The binder covers a patch of helices and neighbouring loops on a VOC family protein from Mesorhizobium, a surface that mixes charged side chains with small and aromatic ones. The binder is an antibody Fv. All structures and binding outcomes here are computed predictions, and none has been measured.

Target: MNDRPAFAVAFNHVGIGVADIDAAIAWYCDILGMRLISGPVEVSNDRQAQNVLGSRFGKMRQAHLSSINGIGIEFFQSIEPPFERRDDAVEFWKSGVFHICVTHPDVEELADRIVASGGALLSAVWDERGGDPNYKMCYCRDPFGTVIEIYSHSYELLQGHR

Starting design: VH: EVQLQQSGAELVKPGASVKLSCKASGYDFLLGAMHWVKQRPGQGLEWIGLIANRRGTTYYNEKFKTRATLTVDKSSSTAYMQLSSLTSEDSAVYYCARFGYDPDVGFNFVWGTGTTVTVSS VL: QIVLTQSPALMAASPGEKVTITCSVSSSVRRVIIHWYQQKSETSPKPWIYGAQNLASGVPIRFSGSGSGTSYSLTISSLEAEDAATYYCQQLHYNSTTFGGGTKLEIK

Backbone model:
């Protein structure tokens, strides 16, 4: 038996900056089937927010969404300072998170939904398990610049075969 | 920037077919979808359908589903709409449109130049 | 199937008047995003208001949008002659889009 911590962590949520939080909420709920659990609310001149976000923080809007398995997305729309969009180019050699991944049993149908609703399909849909057509993935981008990967199954099922 | 250049005017007879083209430039055509919209003279906009450019998947307004066919040519970044069994009610301007999000404009259609189709006996 | 009903279909107003155009959505079961387009004679529609309330780049500040649920509006606070046009509302669902019937705005 390997030594392990008394508690292992579970992944909880990601934060995503967006230019238009109302558009982002609507898109993630309608296209990805997420559920708005709170917000959007405006936060301004809050000492705790400044301690976390830095001395430039003045004002933002924030909302909280949940996926069907309880993993959250926090949307942040910076108002003061004004939101700045990153380039669309994927720069995997730079530090930080560059994509999120969602699971959906029909990868092609979700990719088509993303494209039809203003997103992009960045890759072909391919078989991750070396010719097993049931195990699919692709890369998309949402309309706001976030790279979204789609898996047909759990992370371990797609990647654990290796 | 994004430009959608459509083919020239068409004069066709009832019962014939027409194939309209829409050449895209200024963005990565394959990443997105193309919509098609009909507008009769002095009347409103009517959505025909869309095609997802990379995969070729199509969605149609039920009103057009039996007569319209959407295709793309990936190598030339060109979308096509074929409309068959034309009647005088098909005389209209036909637009292609790219739906997307732009930080300065939000969600919007970028409209093509339009192609006038006249169905005349 | 979502149906958008615009009202009025045709109106005329004098320069300086406040103008309001409405767009009613047939269903509130699904959250919808409403966009507005301006179209002048013999030109393609132009993006005008997106996400119900945000002005597209270059749109004069006399325009505003509002609404939620099943009722949306486009308002011109003080009409100018250049505002004569047809205005369309739109909603997009991932496998379809729907337009309102349009409101033609004329200057008296």
């Amino acid at each position: 038996m390997n030594d392990r911590p008394a508690f292992a962590v579970a992944f909880n949520h990601v934060g995503i900056g967006v230019a238009d939080i109302d558009a982002a909420i609507a898109w993630y709920c309608d296209i990805l089937g997420m559920r708005l659990i709170s917000g959007p609310v405006e936060v301004s001149n809050d000492r705790q927010a400044q301690n976390v976000l830095g001395s430039r923080f003045g004002k933002m809007r924030q909302a909280h969404l949940s996926s069907i398995n309880g993993i959250g997305i926090e949307f942040f729309q910076s108002i003061e300072p004004p939101f700045e969009r990153r380039d669309d180019a994927v720069e995997f050699w730079k530090s930080g998170v560059f994509h999120i991944c969602v699971t959906h049993p029909d990868v092609e149908e979700l990719a088509d939904r993303i494209v039809a609703s203003g997103g992009a399909l960045l890759s072909a849909v391919w078989d991750e398990r070396g010719g097993d057509p049931n195990y699919k993935m692709c890369y998309c981008r949402d309309p706001f610049g976030t790279v979204i990967e789609i898996y047909s199954h759990s992370y371990e099922l797609l990647q654990g075969h290796r | 920037e994004v430009q959608l250049q459509q083919s020239g005017a068409e004069l066709v007879k009832p019962g014939a077919s027409v194939k309209l083209s829409c050449k895209a430039s200024g963005y990565d055509f394959l990443l997105g979808a193309m919509h098609w919209v009909k507008q009769r003279p002095g009347q409103g906009l009517e959505w025909i359908g869309l095609i997802a450019n990379r995969r070729g998947t199509t969605y149609y307004n039920e009103k057009f589903k039996t007569r319209a066919t959407l295709t793309v040519d990936k190598s030339s970044s060109t979308a096509y709409m074929q409309l068959s069994s034309l009647t005088s009610e098909d005389s209209a301007v036909y637009y292609c449109a790219r739906f997307g999000y732009d930080p300065d404009v939000g969600f919007n259609f970028v409209w093509g130049t339009g192609t006038t189709v006249t169905v005349s006996s | 199937q979502i149906v958008l009903t615009q009202s009025p279909a045709l109106m005329a107003a004098s320069p300086g008047e406040k103008v309001t155009i409405t767009c009613s959505v047939s269903s509130s079961v699904r959250r919808v995003i409403i966009h507005w387009y301006q179209q002048k004679s013999e030109t393609s529609p132009k993006p005008w208001i997106y996400g119900a309330q945000n002005l597209a780049s270059g749109v004069p500040i006399r325009f505003s949008g509002s609404g939620s649920g099943t009722s949306y509006s486009l308002t011109i606070s003080s009409l100018e002659a250049e505002d004569a046009a047809t205005y369309y509302c739109q909603q997009l669902h991932y496998n379809s889009t729907t337009f309102g019937g349009g409101t033609k705005l004329e200057i008296k």

Numbering runs sequentially along each chain. Binder residues are marked heavy or light, and unmarked residues belong to the target. Each mutant is built on the current lead, initially the starting design, and compared with it.

Problem: Is predicted binding better after heavy Y101L/light R31M, or not?

Solution: Not. It is far worse. Heavy Y101 in CDR-H3 rests against P143 and F144, whereas leucine only grazes its surroundings. Light M31 picks up D22 and A26, but the binder shifts and loses packing on S117, L121 and L122. The missing ring is a plausible cause, though the mutations are not separated.

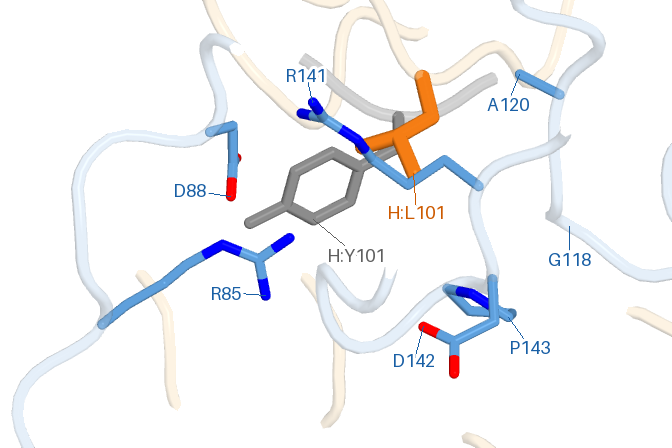
Heavy Y101L near R141, D142 and P143, with the old binder overlaid on the new pose, the old side chain gray, the new one orange and target residues blue. Here and below, any dashes link polar atoms that lie close in one sampled model; the discussion ignores those that don't recur across predictions.

Problem: What is the predicted binding consequence of heavy A33R/light I33K?

Solution: Decline. The drop is large, and the binder has no reliable placement. Heavy A33 in CDR-H1 sits just beside V115 and A116, where arginine may not fit. Light I33 has no steady contact to lose.

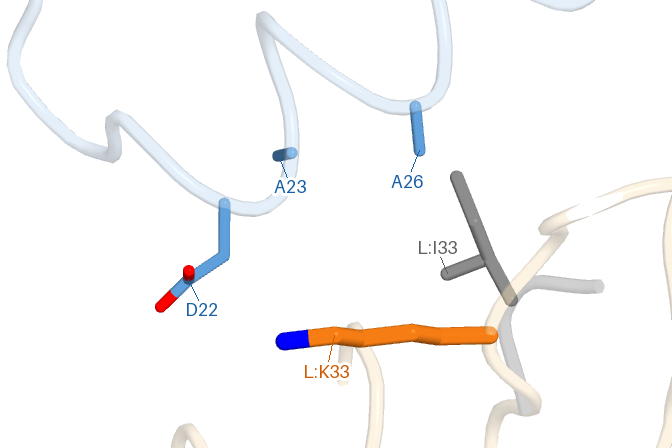
Light I33K overlaid on the earlier pose, near D22, A23 and A26.

Problem: Would ordering light Y94F/N95A give me a better predicted binder?

Solution: Yes, a better one, and it becomes the current lead. Without its hydroxyl, the CDR-L3 ring keeps R113 and trades I31 for E109. Light position 95 makes no steady contact either way. Heavy Y59 and heavy H35 gain hydrogen bonds to D112 and the A116 backbone respectively, while heavy T57 loses its bond to D112. The benefit may come from this resettling.

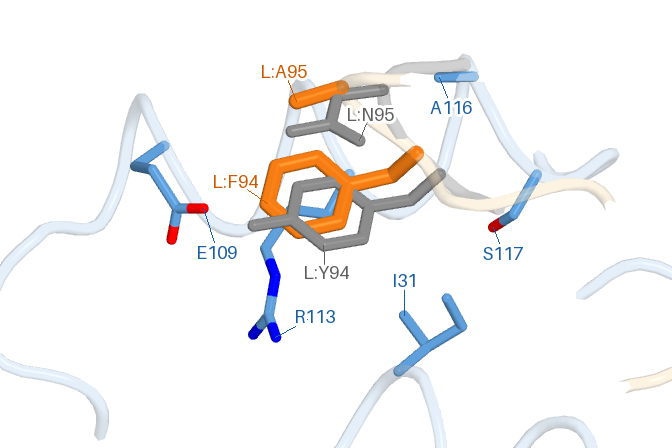
Light Y94F/N95A with I31, E109, R113, A116 and S117.

Problem: Does heavy L31S/V105Q compromise predicted recognition of the target?

Solution: No, predicted recognition improves, and both mutations are carried forward. Heavy S31 keeps the packing on A120 and the backbone-to-backbone hydrogen bond with L121, which needs no large side chain. Heavy position 105 stays off the target, while heavy Y101 regains P143. Shedding exposed hydrophobic groups may help, but the contacts explain little.

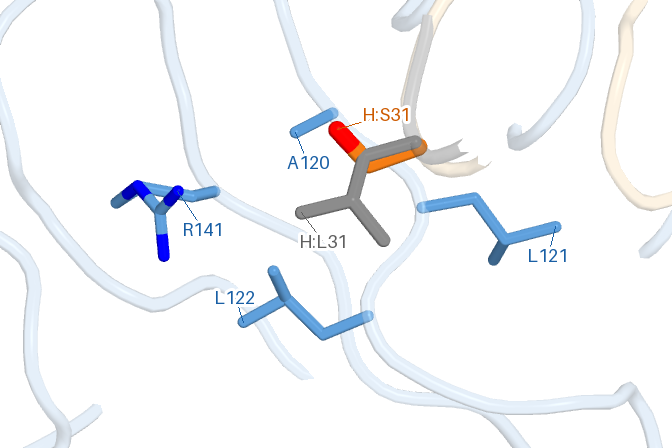
Heavy L31S with A120, L121, L122 and R141.

Problem: How does heavy A33V/F107Y compare with the current lead?

Solution: It is predicted to underperform badly, with no dependable pose. In the lead, heavy A33 lies against V115, and heavy F107 fills a hydrophobic patch formed by A23, W27, P143 and F144. Valine may crowd the first site, or a hydroxyl may be unwelcome in the second.

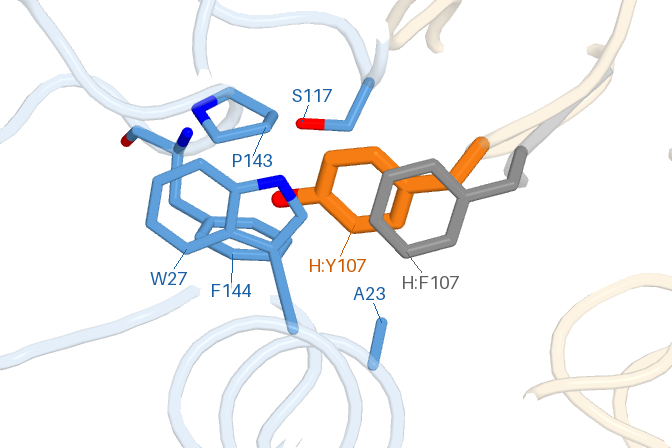
Heavy F107Y overlaid on the earlier pose, among A23, W27, P143 and F144.

Problem: Is predicted binding better after heavy A33P/R55Q/light I33V/N54H, or not?

Solution: Not. It is much worse, and the placement is uncertain. Glutamine cannot reproduce the salt bridge from heavy R55 to D112, and proline may distort CDR-H1 beside V115. Light I33 packs on A26 and D30 in the lead, while light N54 only brushes D22. No single mutation can be blamed.

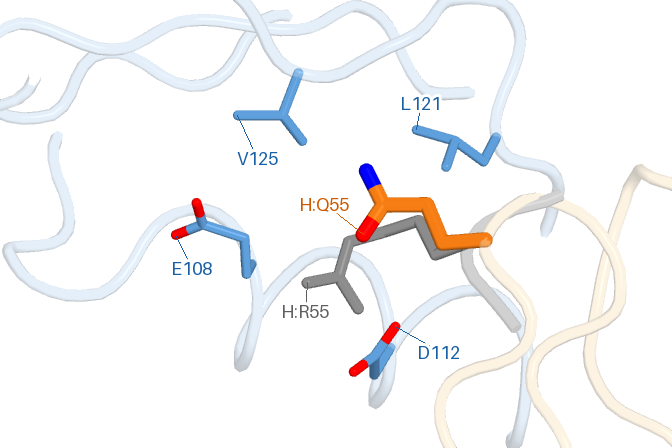
Heavy R55Q overlaid on the earlier pose, near E108, D112 and L121.

Problem: What verdict describes the predicted binding consequence of heavy A33V/Y59H/light L92T/A95Q?

Solution: Decline. It is steep, and no trustworthy pose emerges. The mutations put at risk heavy Y59's hydrogen bond to D112 and light L92's packing on S117. Every replacement of heavy A33 so far accompanies this result, suggesting a tight space, although none is tested alone.

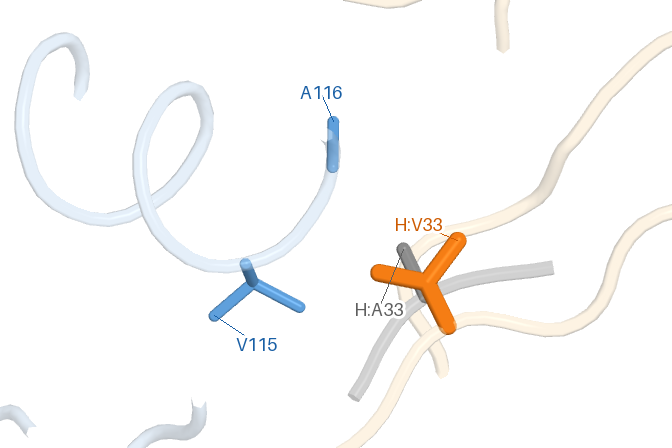
Heavy A33V with V115 and A116.

Problem: Would ordering heavy T57V/light I33M/L92H/H93S give me a better predicted binder?

Solution: No, a roughly equivalent one, so the lead stays. Heavy V57 and light M33 loosen their contacts, and light S93 loses the histidine's hydrogen bond to D30. In exchange, light H92 bonds to the A116 backbone, and light R30 and light V32 gain packing on A26. Gains and losses appear to cancel.

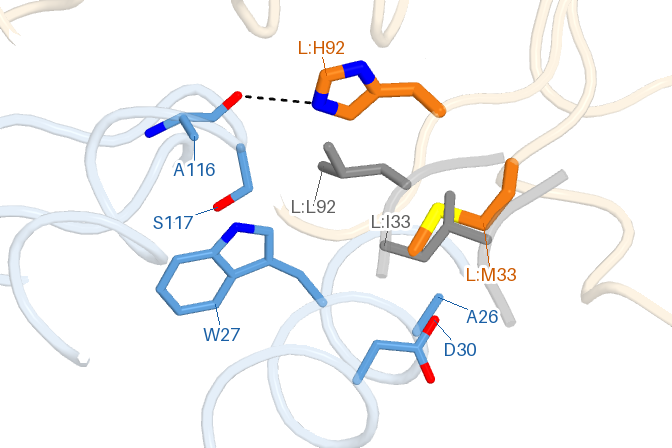
Light I33M/L92H with A26, W27, D30, A116 and S117.

Problem: Does light Y50V/L92V compromise predicted recognition of the target?

Solution: Yes, predicted recognition is compromised. Light Y50, a framework residue, hydrogen-bonds to D20, and light L92 packs on S117. Both valines lose steady contact, probably because they are too short, and neither can offer a side-chain hydrogen bond.

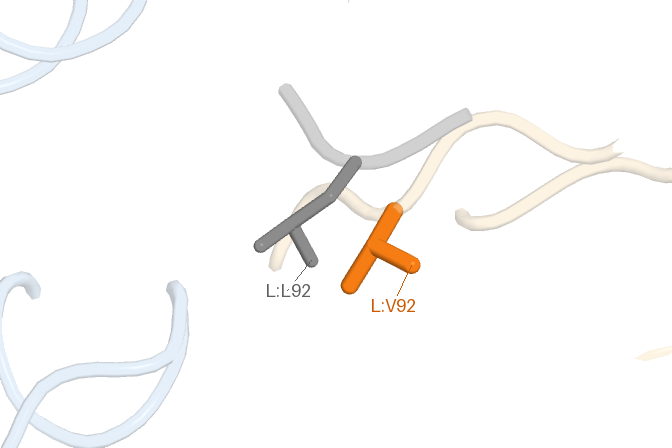
Light L92V, with the old binder overlaid on the new pose and no target residue close enough to draw.

Problem: How does light H93S/F94G fare against the current lead?

Solution: It probably matches the lead in predicted binding and is not kept. The hydrogen bond to D30 and the packing on R113 fade to glancing contacts, and heavy Y101 loses P143. These two CDR-L3 side chains therefore seem dispensable here.

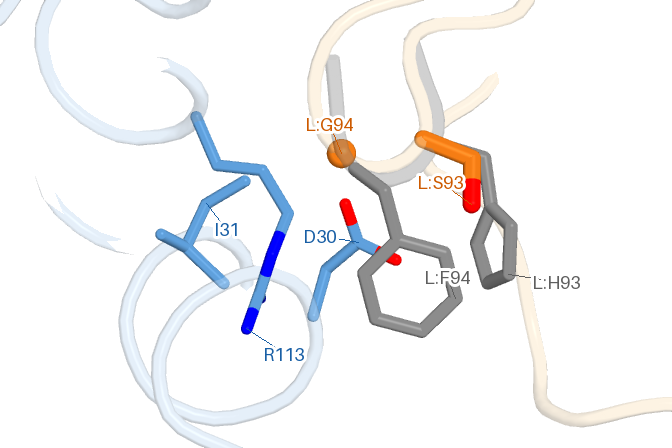
Light H93S/F94G with D30, I31 and R113.

Problem: Is predicted binding better after heavy S31F/light F94E, or not?

Solution: Not. It is worse. Heavy F31 keeps the L121 backbone bond and adds packing on L122, so the contacts do not explain the decline. Light E94 still lies against R113 but forms no salt bridge, and its charge may suit the nearby acidic E109 and D112 poorly.

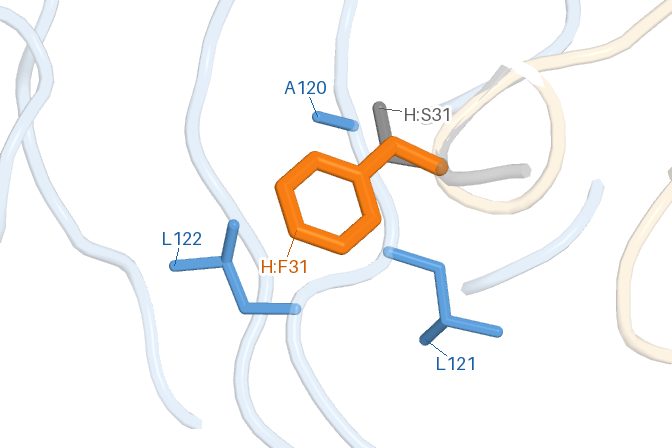
Heavy S31F with A120, L121 and L122.

Problem: What do heavy S31Y/L50I/R55D/light I33L do to predicted binding?

Solution: Decline. The fall is large, with no reliable pose. Heavy D55 puts a negative charge where arginine meets E108 and D112, making repulsion a likely contributor. The other mutations alter side chains that touch A120, A116, A26 and D30, and may share the blame.

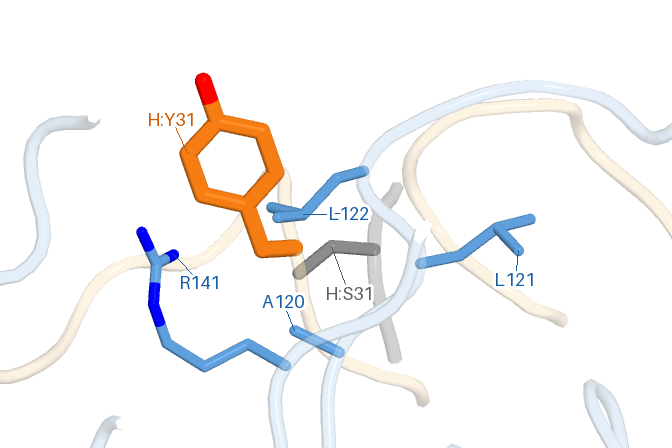
Heavy S31Y with A120, L121, L122 and R141.

Problem: Would ordering heavy S31L/F107Y/light R31K/H93T give me a better predicted binder?

Solution: No, a far worse one. The binder shifts, and heavy Y107 leaves A23 and W27 and only skims P143 and F144. Light K31 loses C29, and light T93 lacks the bond to D30. Heavy L31 reaches L122 and S123, and heavy R54 gains salt bridges to E108 and D112, without rescuing it. Both mutants carrying heavy F107Y fare badly, suggesting that its patch prefers a nonpolar ring.

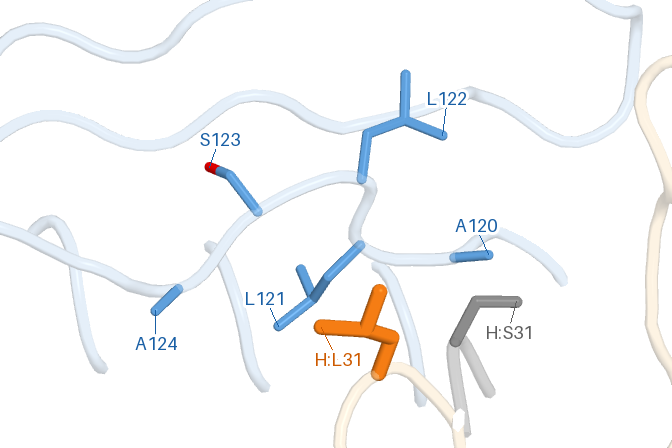
Heavy S31L with A120, L121, L122, S123 and A124.

Problem: Does heavy Y59L/F99E compromise predicted recognition of the target?

Solution: Yes, severely. Heavy L59 loses both the hydrogen bond and the packing on D112. Heavy E99 contacts G118 instead of S117, possibly burying a charge with no partner. New hydrogen bonds to the backbone of L121 and L122 do not make up for it.

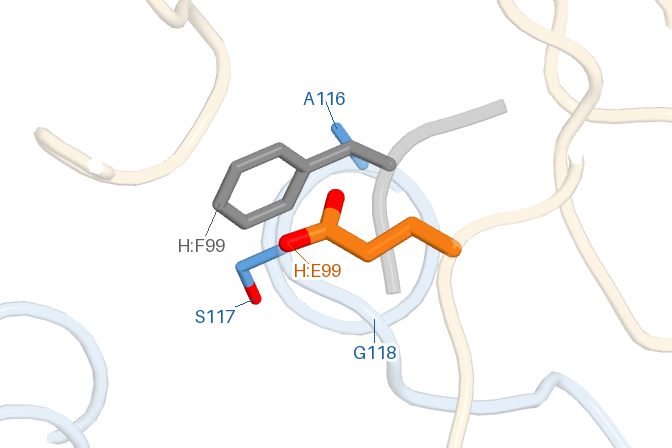
Heavy F99E with A116, S117 and G118.

Problem: How does heavy A52V/R54G/light I33R/L92Q compare with the current lead?

Solution: It is predicted to outperform the lead and replaces it. Heavy V52 in CDR-H2 packs on D112 and V115, which alanine only grazes. Light R33 in CDR-L1 forms a salt bridge with D30, and light R30 also closes on that aspartate. These gains plausibly outweigh heavy G54's lost bond to the L121 backbone and light Q92's lost packing on S117, though no mutation is isolated.

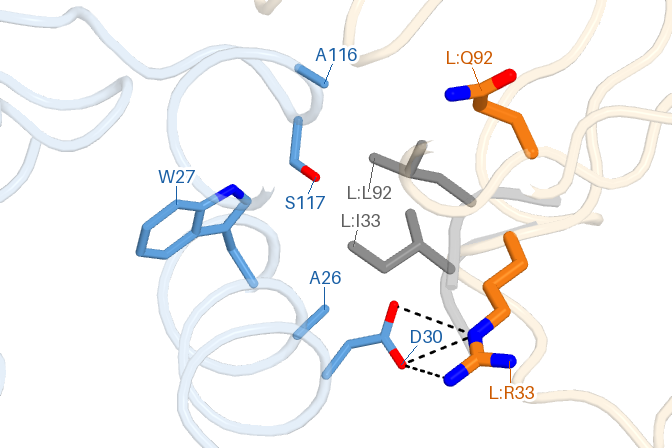
Light I33R/L92Q with A26, W27, D30, A116 and S117.

Problem: Is predicted binding better after light V32I/F94G, or not?

Solution: Not better; it is about unchanged, and the lead stays. Light I32 adds W27 to its contacts. Light G94 gives up packing on E109, D112, R113 and A116 but bonds to S117 through its backbone. Light Q92 gains a bond to the A116 backbone, while heavy A33 and heavy V52 lose some packing. The trade appears even.

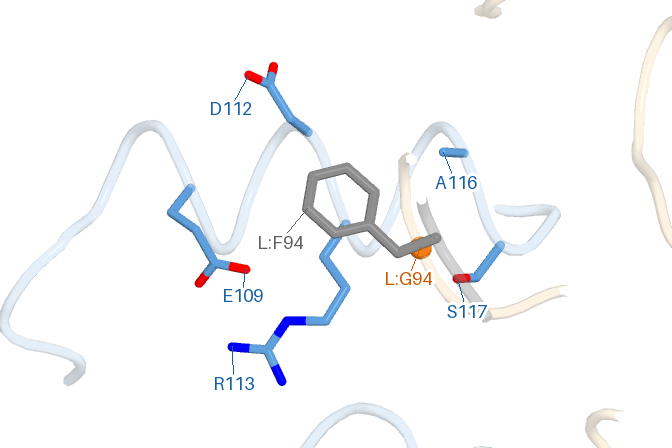
Light F94G with E109, D112, R113, A116 and S117.

The best design carries heavy L31S/A52V/R54G/V105Q and light I33R/L92Q/Y94F/N95A. It has a confidently modelled interface and is predicted to bind far better than the start.

Final design: VH: EVQLQQSGAELVKPGASVKLSCKASGYDFLSGAMHWVKQRPGQGLEWIGLIVNGRGTTYYNEKFKTRATLTVDKSSSTAYMQLSSLTSEDSAVYYCARFGYDPDQGFNFVWGTGTTVTVSS VL: QIVLTQSPALMAASPGEKVTITCSVSSSVRRVRIHWYQQKSETSPKPWIYGAQNLASGVPIRFSGSGSGTSYSLTISSLEAEDAATYYCQQQHFASTTFGGGTKLEIK

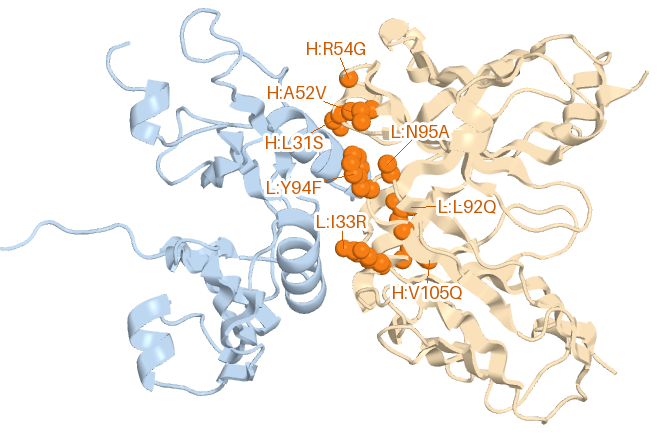
The whole final complex, with the target pale blue, the binder pale orange and side chains that differ from the start as orange spheres.

Because the mutations come in groups, what this target wants is inferred. The predictions favor aromatic rings in CDR-H3: heavy F107 on A23, W27, P143 and F144, heavy Y101 beside it with a hydrogen bond to D20, and heavy F99 on S117. They favor positive charges and hydrogen-bond donors facing the target's aspartates, with heavy R55 and heavy Y59 at D112, and light R30 and light R33 at D30. Small side chains suit the stretch from V115 to L121: heavy A33, heavy V52, and heavy S31, whose backbone bonds to L121. Light positions 93 and 94 touch the target but tolerate smaller residues.

The predictions argue against enlarging heavy A33, adding a hydroxyl to heavy F107, swapping the contacting rings at heavy 59, 99 and 101 or light 50 for non-aromatic side chains, and introducing acidic residues near the D112 helix.